Fitting a small helical binder to a mycobacterial monooxygenase

How can a helix cover a surface where greasy and polar groups lie side by side? On this monooxygenase from Mycobacteriaceae, the site mixed aromatic and aliphatic side chains with threonines, charges and exposed strand backbone. Covering hydrocarbon generally pays, while burying a polar group without a partner costs energy.

The target sequence: MSEPIVFINVFELAADKVDAFLAGWRKRAEFMAAQPGFVSFRIHRAVVPGARFQLVNVATWESIEALTTATGDDRFQAMIRDAAAEFDAIAYPAVYEVALEV

The starting minibinder, 71 residues long: SIVEKIIELAKETLKKAQKMLKAVKESGDKSAEAKKLIKELEKIEIDSILIQFEFQQNPPLVKALKKAEAQ

Co-folded model of the target and the binder:
């Protein structure tokens, strides 16, 4: 049994584009939720208007392979490319495991 | 373009790493060497997907690279 893996994607975009970006996020979320090994996600919006990183998505997957298979899917890749171009958004993803939990 | 070629190479690398991981895990080999290989392959998986993300989700980087390529 593989350890759960956490995918964190940090988005840099103009604050006035956040609502529209989130509206489009639902389709991507629905796609990912149907993929094998998906556990959960939660996208967070900045509470300070001037924040550089307006959105942060935290997703949990059952394994690295589940994460890489789902995110490597051409359909998903096209969705994230189109969203980045539409909103002039830059994403900074990384992969984590739980190091400490209280 | 060079961007498209890099993405395609990263996709091929991901698929190969996944295939090798499946083979090692199915072998039942639990030696220190096998565990180390699994870790290395998982790192390659992650790096390959992050490369794809960088080019899919960083339009300014892609634009800069395409501009340089056109010169």
């Amino acid at each position: 049994m593989s350890e759960p893996i956490v995918f964190i994607n940090v988005f840099e975009l103009a604050a006035d584009k956040v609502d529209a970006f989130l509206a489009g996020w639902r389709k991507r979320a629905e796609f990912m939720a149907a993929q094998p090994g998906f556990v959960s996600f939660r996208i967070h919006r900045a509470v300070v208007p001037g924040a550089r990183f307006q959105l942060v998505n935290v997703a949990t997957w059952e394994s690295i392979e589940a994460l890489t298979t789902a995110t490597g899917d051409d359909r998903f890749q096209a969705m994230i490319r189109d969203a980045a171009a539409e909103f002039d958004a830059i994403a900074y993803p990384a992969v984590y495991e739980v190091a400490l939990e209280v | 373009s060079i961007v498209e070629k890099i993405i395609e190479l990263a996709k091929e690398t991901l698929k190969k790493a996944q295939k090798m991981l499946k083979a090692v895990k199915e072998s039942g080999d639990k030696s220190a060497e096998a565990k180390k290989l699994i870790k290395e392959l998982e790192k390659i998986e992650i790096d390959s997907i992050l490369i794809q993300f960088e080019f899919q989700q960083n339009p300014p980087l892609v634009k800069a690279l395409k501009k340089a390529e056109a010169q």

Structures and binding outcomes were all predicted, and nothing was measured. Each trial mutated the template, the best design so far, which changed only when a variant outranked it. Mutated residues belong to the binder, and their partners to the target.

The first trial changed Glu42 to Met and Leu50 to Glu, in the binder's second helix, where they had rested against Ile64 and Pro93 respectively. Predicted affinity fell sharply. No reliable complex emerged. A charge beside the nonpolar proline may have been costly, but either mutation could have been responsible.

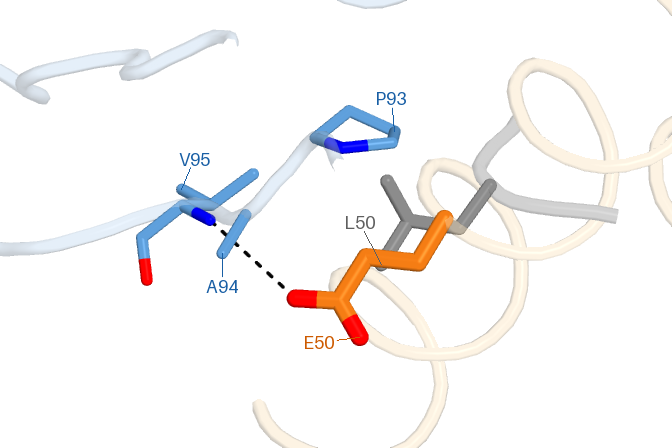
Leu50 to Glu near Pro93, Ala94 and Val95, with the old side chain gray, the new one orange and target residues blue. Only one of the repeated predictions is pictured each time, with dashes for its possible hydrogen bonds; only those that persist from model to model count as bonds in the text.

Next came Glu42 to Tyr alone, again at the contact with Ile64. This variant ranked lower. The ring reached Ile64 and Glu65, but binder Glu45 lost Ile64, suggesting that it crowded its neighbor.

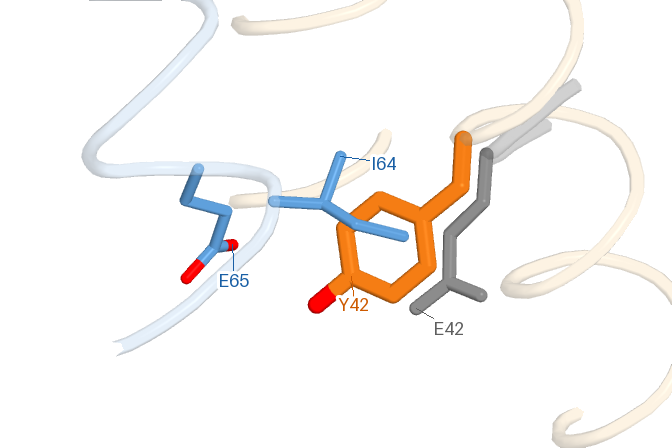
Glu42 to Tyr beside Ile64 and Glu65.

Gln18 to Leu replaced a first-helix residue that hydrogen-bonded to Thr68 and Thr69, and Leu50 to Phe enlarged the side chain on Pro93. The pair was far inferior by the score. Its placement was uncertain, and lost hydrogen bonds or excess bulk could each explain the result.

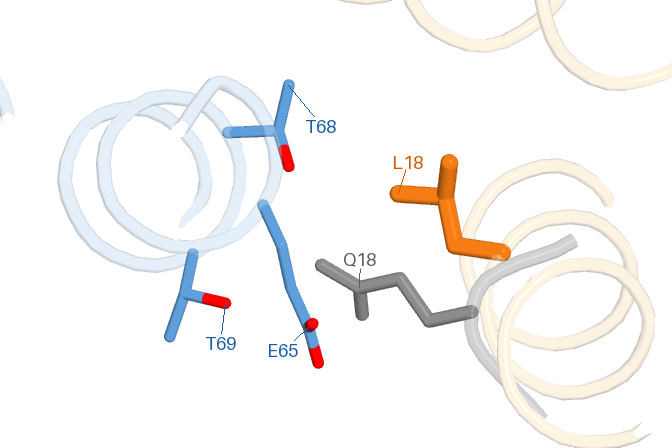
Gln18 to Leu near Glu65, Thr68 and Thr69.

Glu45 to Gln neutralized a second-helix residue that lay against Ile64 and Thr68 and hydrogen-bonded to the latter. The ranking hardly moved. Glutamine bonded to Glu65 and Thr68, so the charge seemed dispensable.

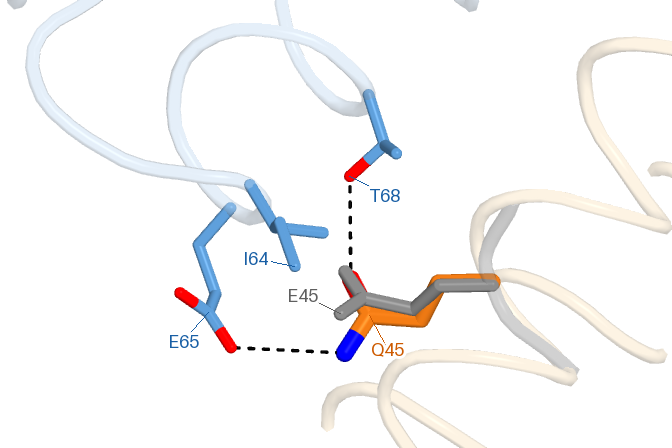
Glu45 to Gln with Ile64, Glu65 and Thr68.

Glu45 to Arg reversed that charge, while Ile46 to Met altered the residue touching Ile64 and Val95. A much weaker binder was expected. Without a trustworthy binding geometry, the two effects could not be separated.

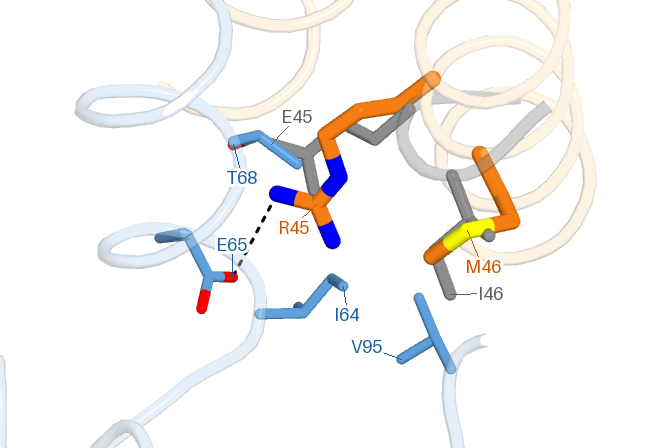
Glu45 to Arg and Ile46 to Met near Ile64, Glu65, Thr68 and Val95.

Leu14 to Met, in the first helix, and Glu45 to Asp both changed residues lying on Thr68. This design ranked far lower. It found no dependable position, perhaps because packing around the threonine was disturbed from both sides.

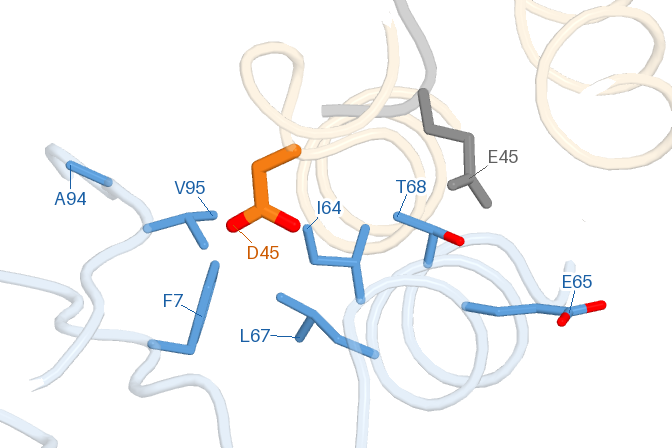
Glu45 to Asp, overlaid on the template's pose, near Ile64, Glu65 and Thr68.

Gln57 to Thr and Asn58 to Asp came where the second helix ended in a loop. Gln57 had touched Ile80 and Ala91, hydrogen-bonding to Asn9 and, backbone to backbone, to Ala91; Asn58 had touched Ile90. Predicted affinity fell. Threonine met Ala84 and Ala91 without those bonds, and aspartate had no lasting partner. A new salt bridge from binder Lys63 to target Asp88 apparently could not compensate.

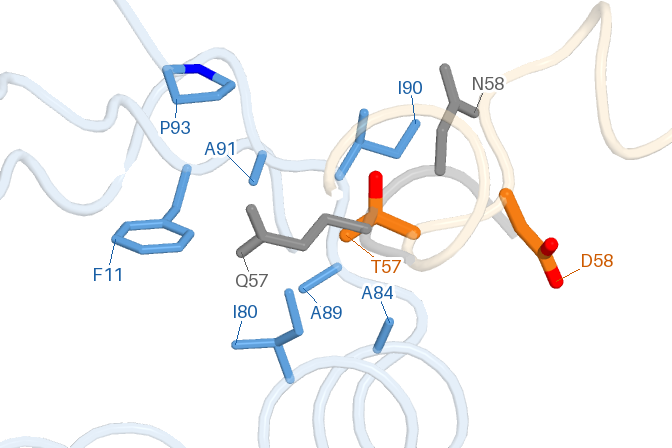
Gln57 to Thr and Asn58 to Asp near Ile80, Ala84, Ile90 and Ala91.

Ile49 to His and Phe53 to Trp changed the middle of the second helix. Ile49 had covered Thr68 and Thr71, while Phe53 nestled among Phe7, Thr71, Phe76, Ile80 and Pro93. The variant was greatly inferior by the score. No convincing complex formed; tryptophan may have overfilled the pocket, or histidine been too polar.

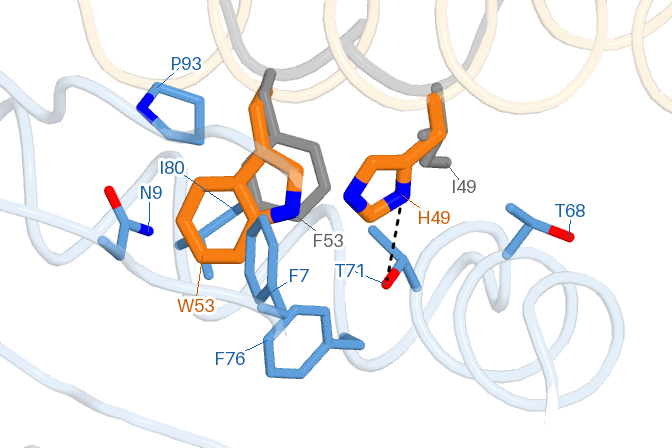
Ile49 to His and Phe53 to Trp among Phe7, Thr68, Thr71, Phe76, Ile80 and Pro93.

Gln18 to Ala removed the amide bonded to Thr68 and Thr69. Weaker binding was predicted. Alanine made no persistent contact, and binder Glu45 lost both Ile64 and its bond to Thr68, so glutamine probably supported a small polar network.

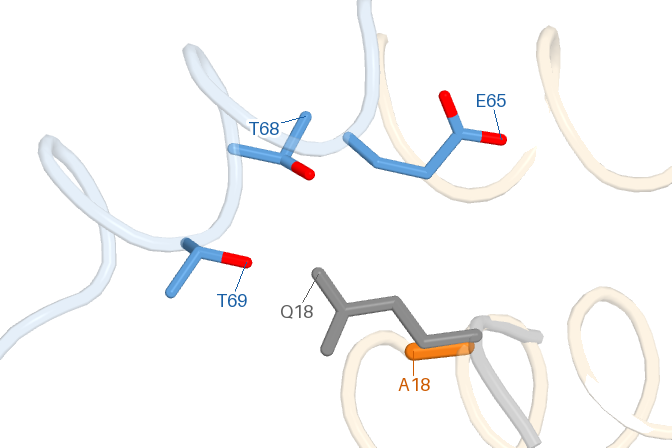
Gln18 to Ala near Glu65, Thr68 and Thr69.

Glu45 to Met, at Ile64 and Thr68, was paired with Gln52 to Met, at a second-helix position that only grazed Gln77. Predicted affinity rose, and both mutations entered the template. Met45 spread across Ile64, Glu65 and Thr68, and Met52 settled against Gln77, while binder Ile49 shifted from Thr71 to Leu67. Flexible nonpolar chains plausibly covered these surfaces better, though neither could be credited alone.

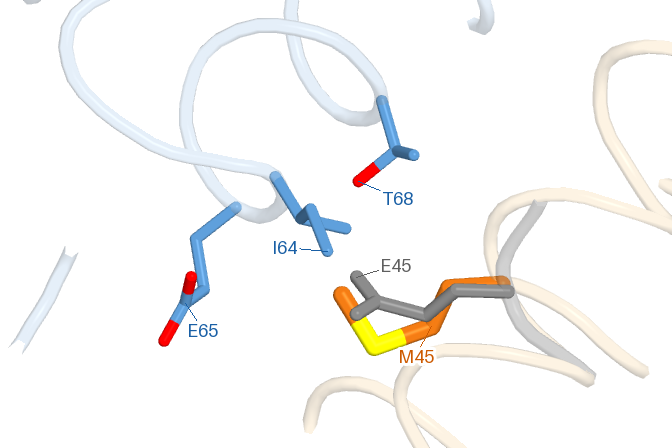
Glu45 to Met against Ile64, Glu65 and Thr68.

On this template, Leu14 to Ile and Leu50 to Phe altered the contacts with Thr68 and Pro93. The ranking dropped steeply. Isoleucine scarcely reached Thr68, whereas phenylalanine spanned Pro93, Ala94 and Val95. Touching more residues evidently did not guarantee a better fit.

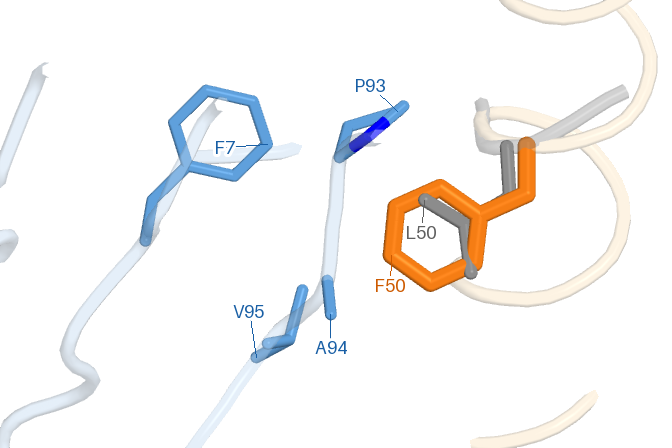
Leu50 to Phe over Pro93, Ala94 and Val95.

Ile49 to Leu moved the branch in a side chain touching Leu67 and Thr68. Predicted affinity was essentially unchanged, so the template stayed. Leucine met Thr68 and Thr71, apparently an even trade.

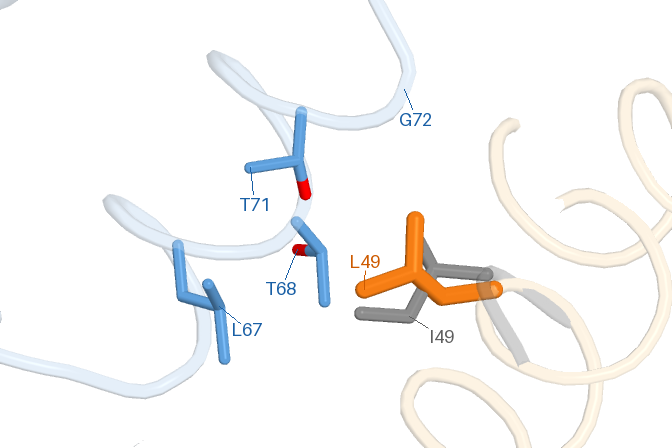
Ile49 to Leu near Leu67, Thr68 and Thr71.

Ile46 to Leu, at Ile64 and Val95, accompanied Ile49 to Ala, at Leu67 and Thr68. The result ranked about level. Leucine kept the same partners, and alanine touched Thr68 and Thr71. Binder Gln57 lost its backbone bond, but binder Leu50, Met52 and Glu54 gained contacts, suggesting a compensating shift of the helix.

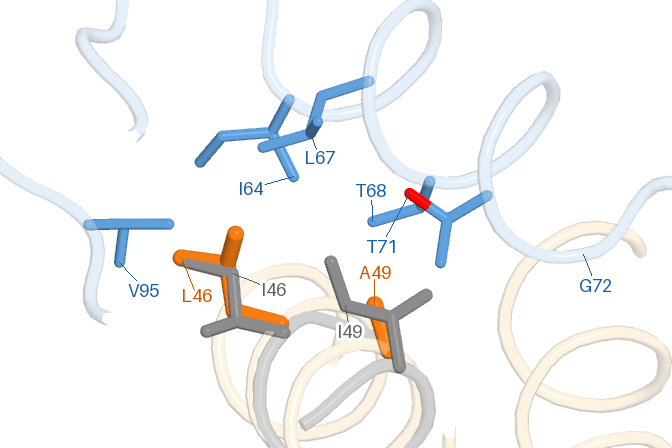
Ile46 to Leu and Ile49 to Ala near Ile64, Thr68, Thr71 and Val95.

Gln57 to Gly deleted the side chain that bonded to Asn9 and touched Ile80 and Ala91. Expected binding stayed much the same. The backbone bond to Ala91 survived, although binder Gln56 lost Gln77 and Ile80. The glutamine side chain at 57 therefore seemed optional.

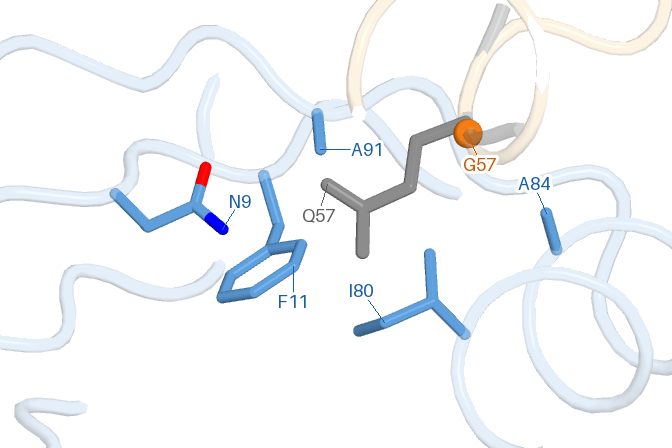
Gln57 to Gly near Asn9, Ile80 and Ala91.

Lys25 to His changed a first-helix residue salt-bridged to Glu65. The two designs were comparable by the score. Histidine only brushed Glu65, so the bridge probably contributed little, as is common for ion pairs exposed to water.

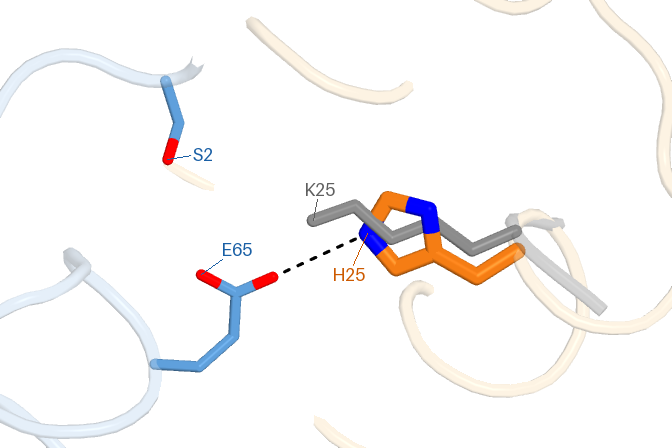
Lys25 to His near Ser2 and Glu65.

Leu50 to Val shortened the side chain on Pro93. It ranked lower. Valine hardly reached the proline, and nothing else changed, suggesting that leucine's reach mattered.

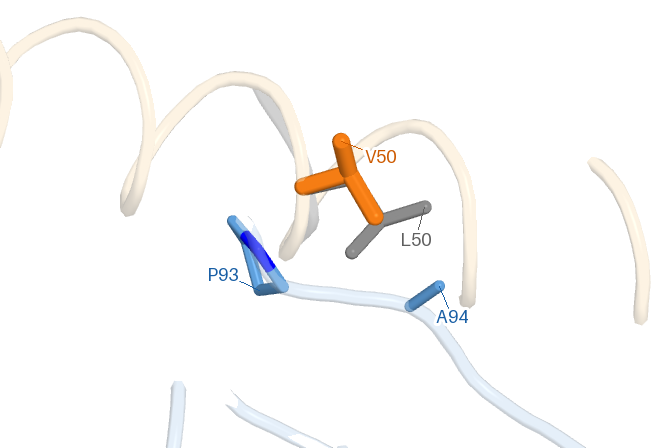
Leu50 to Val beside Pro93 and Ala94.

Met45 to Leu put a branched chain where methionine had covered Ile64, Glu65 and Thr68. Predicted affinity held roughly steady. Leucine retained Ile64 and Thr68, which apparently sufficed, even though binder Leu14 and Gln18 lost their hold on Thr68.

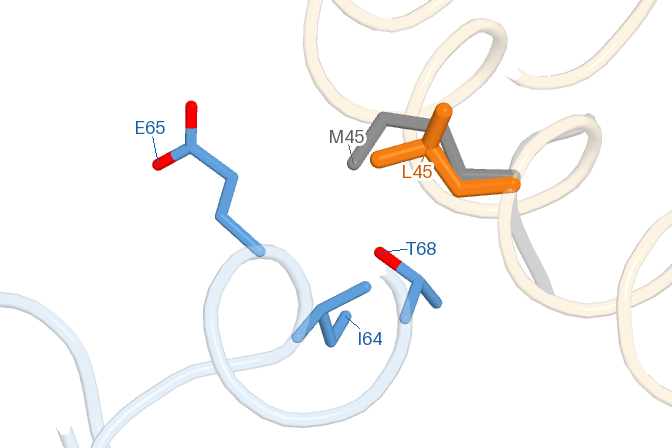
Met45 to Leu with Ile64, Glu65 and Thr68.

Gln56 to Asn shortened a second-helix residue that hydrogen-bonded to Gln77 and leaned on Ile80 and Arg81. This variant was expected to be a stronger binder and became the template. Asparagine kept the same partners, and binder Pro59 lost Ala89, so contacts did not explain the gain. A shorter chain may have sacrificed less freedom on binding.

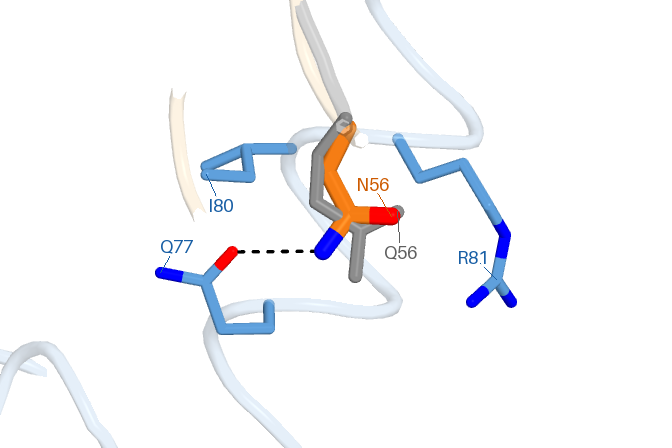
Gln56 to Asn beside Gln77, Ile80 and Arg81.

That design was the best overall. Carrying Glu45 to Met, Gln52 to Met and Gln56 to Asn, it ranked far above the start, with a confidently predicted interface.

The final sequence: SIVEKIIELAKETLKKAQKMLKAVKESGDKSAEAKKLIKELEKIMIDSILIMFEFNQNPPLVKALKKAEAQ

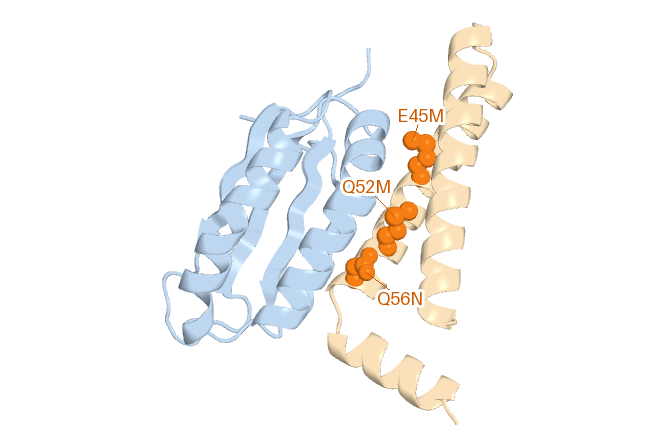
The final complex, target pale blue and binder pale orange, with side chains differing from the start as orange spheres.

What, then, did this target want? The predictions favored a largely nonpolar face on the binder's second helix, with Phe53 in the pocket by target Phe7, Phe76 and Ile80, and Leu50 on Pro93. Every variant that replaced Leu50 ranked lower, although only valine was tested alone. Binder position 45 suited methionine or leucine over Ile64 and Thr68, in designs that also had Met52 against Gln77. Position 46 accepted isoleucine or leucine, and 49 tolerated leucine or, alongside Leu46, alanine.

Around that face, the predictions favored binder amides facing polar partners: Gln18 at Thr68 and Thr69, and the short Asn56 at Gln77. Binder Leu14 on Thr68 was best left alone, while the side chains of Lys25 and Gln57 mattered little. They argued against tyrosine at 42, alanine at 18 and valine at 50. On the less certain evidence of paired mutations, they also discouraged larger rings at 50 and 53, glutamate at 50, arginine or aspartate at 45, and Thr57 combined with Asp58.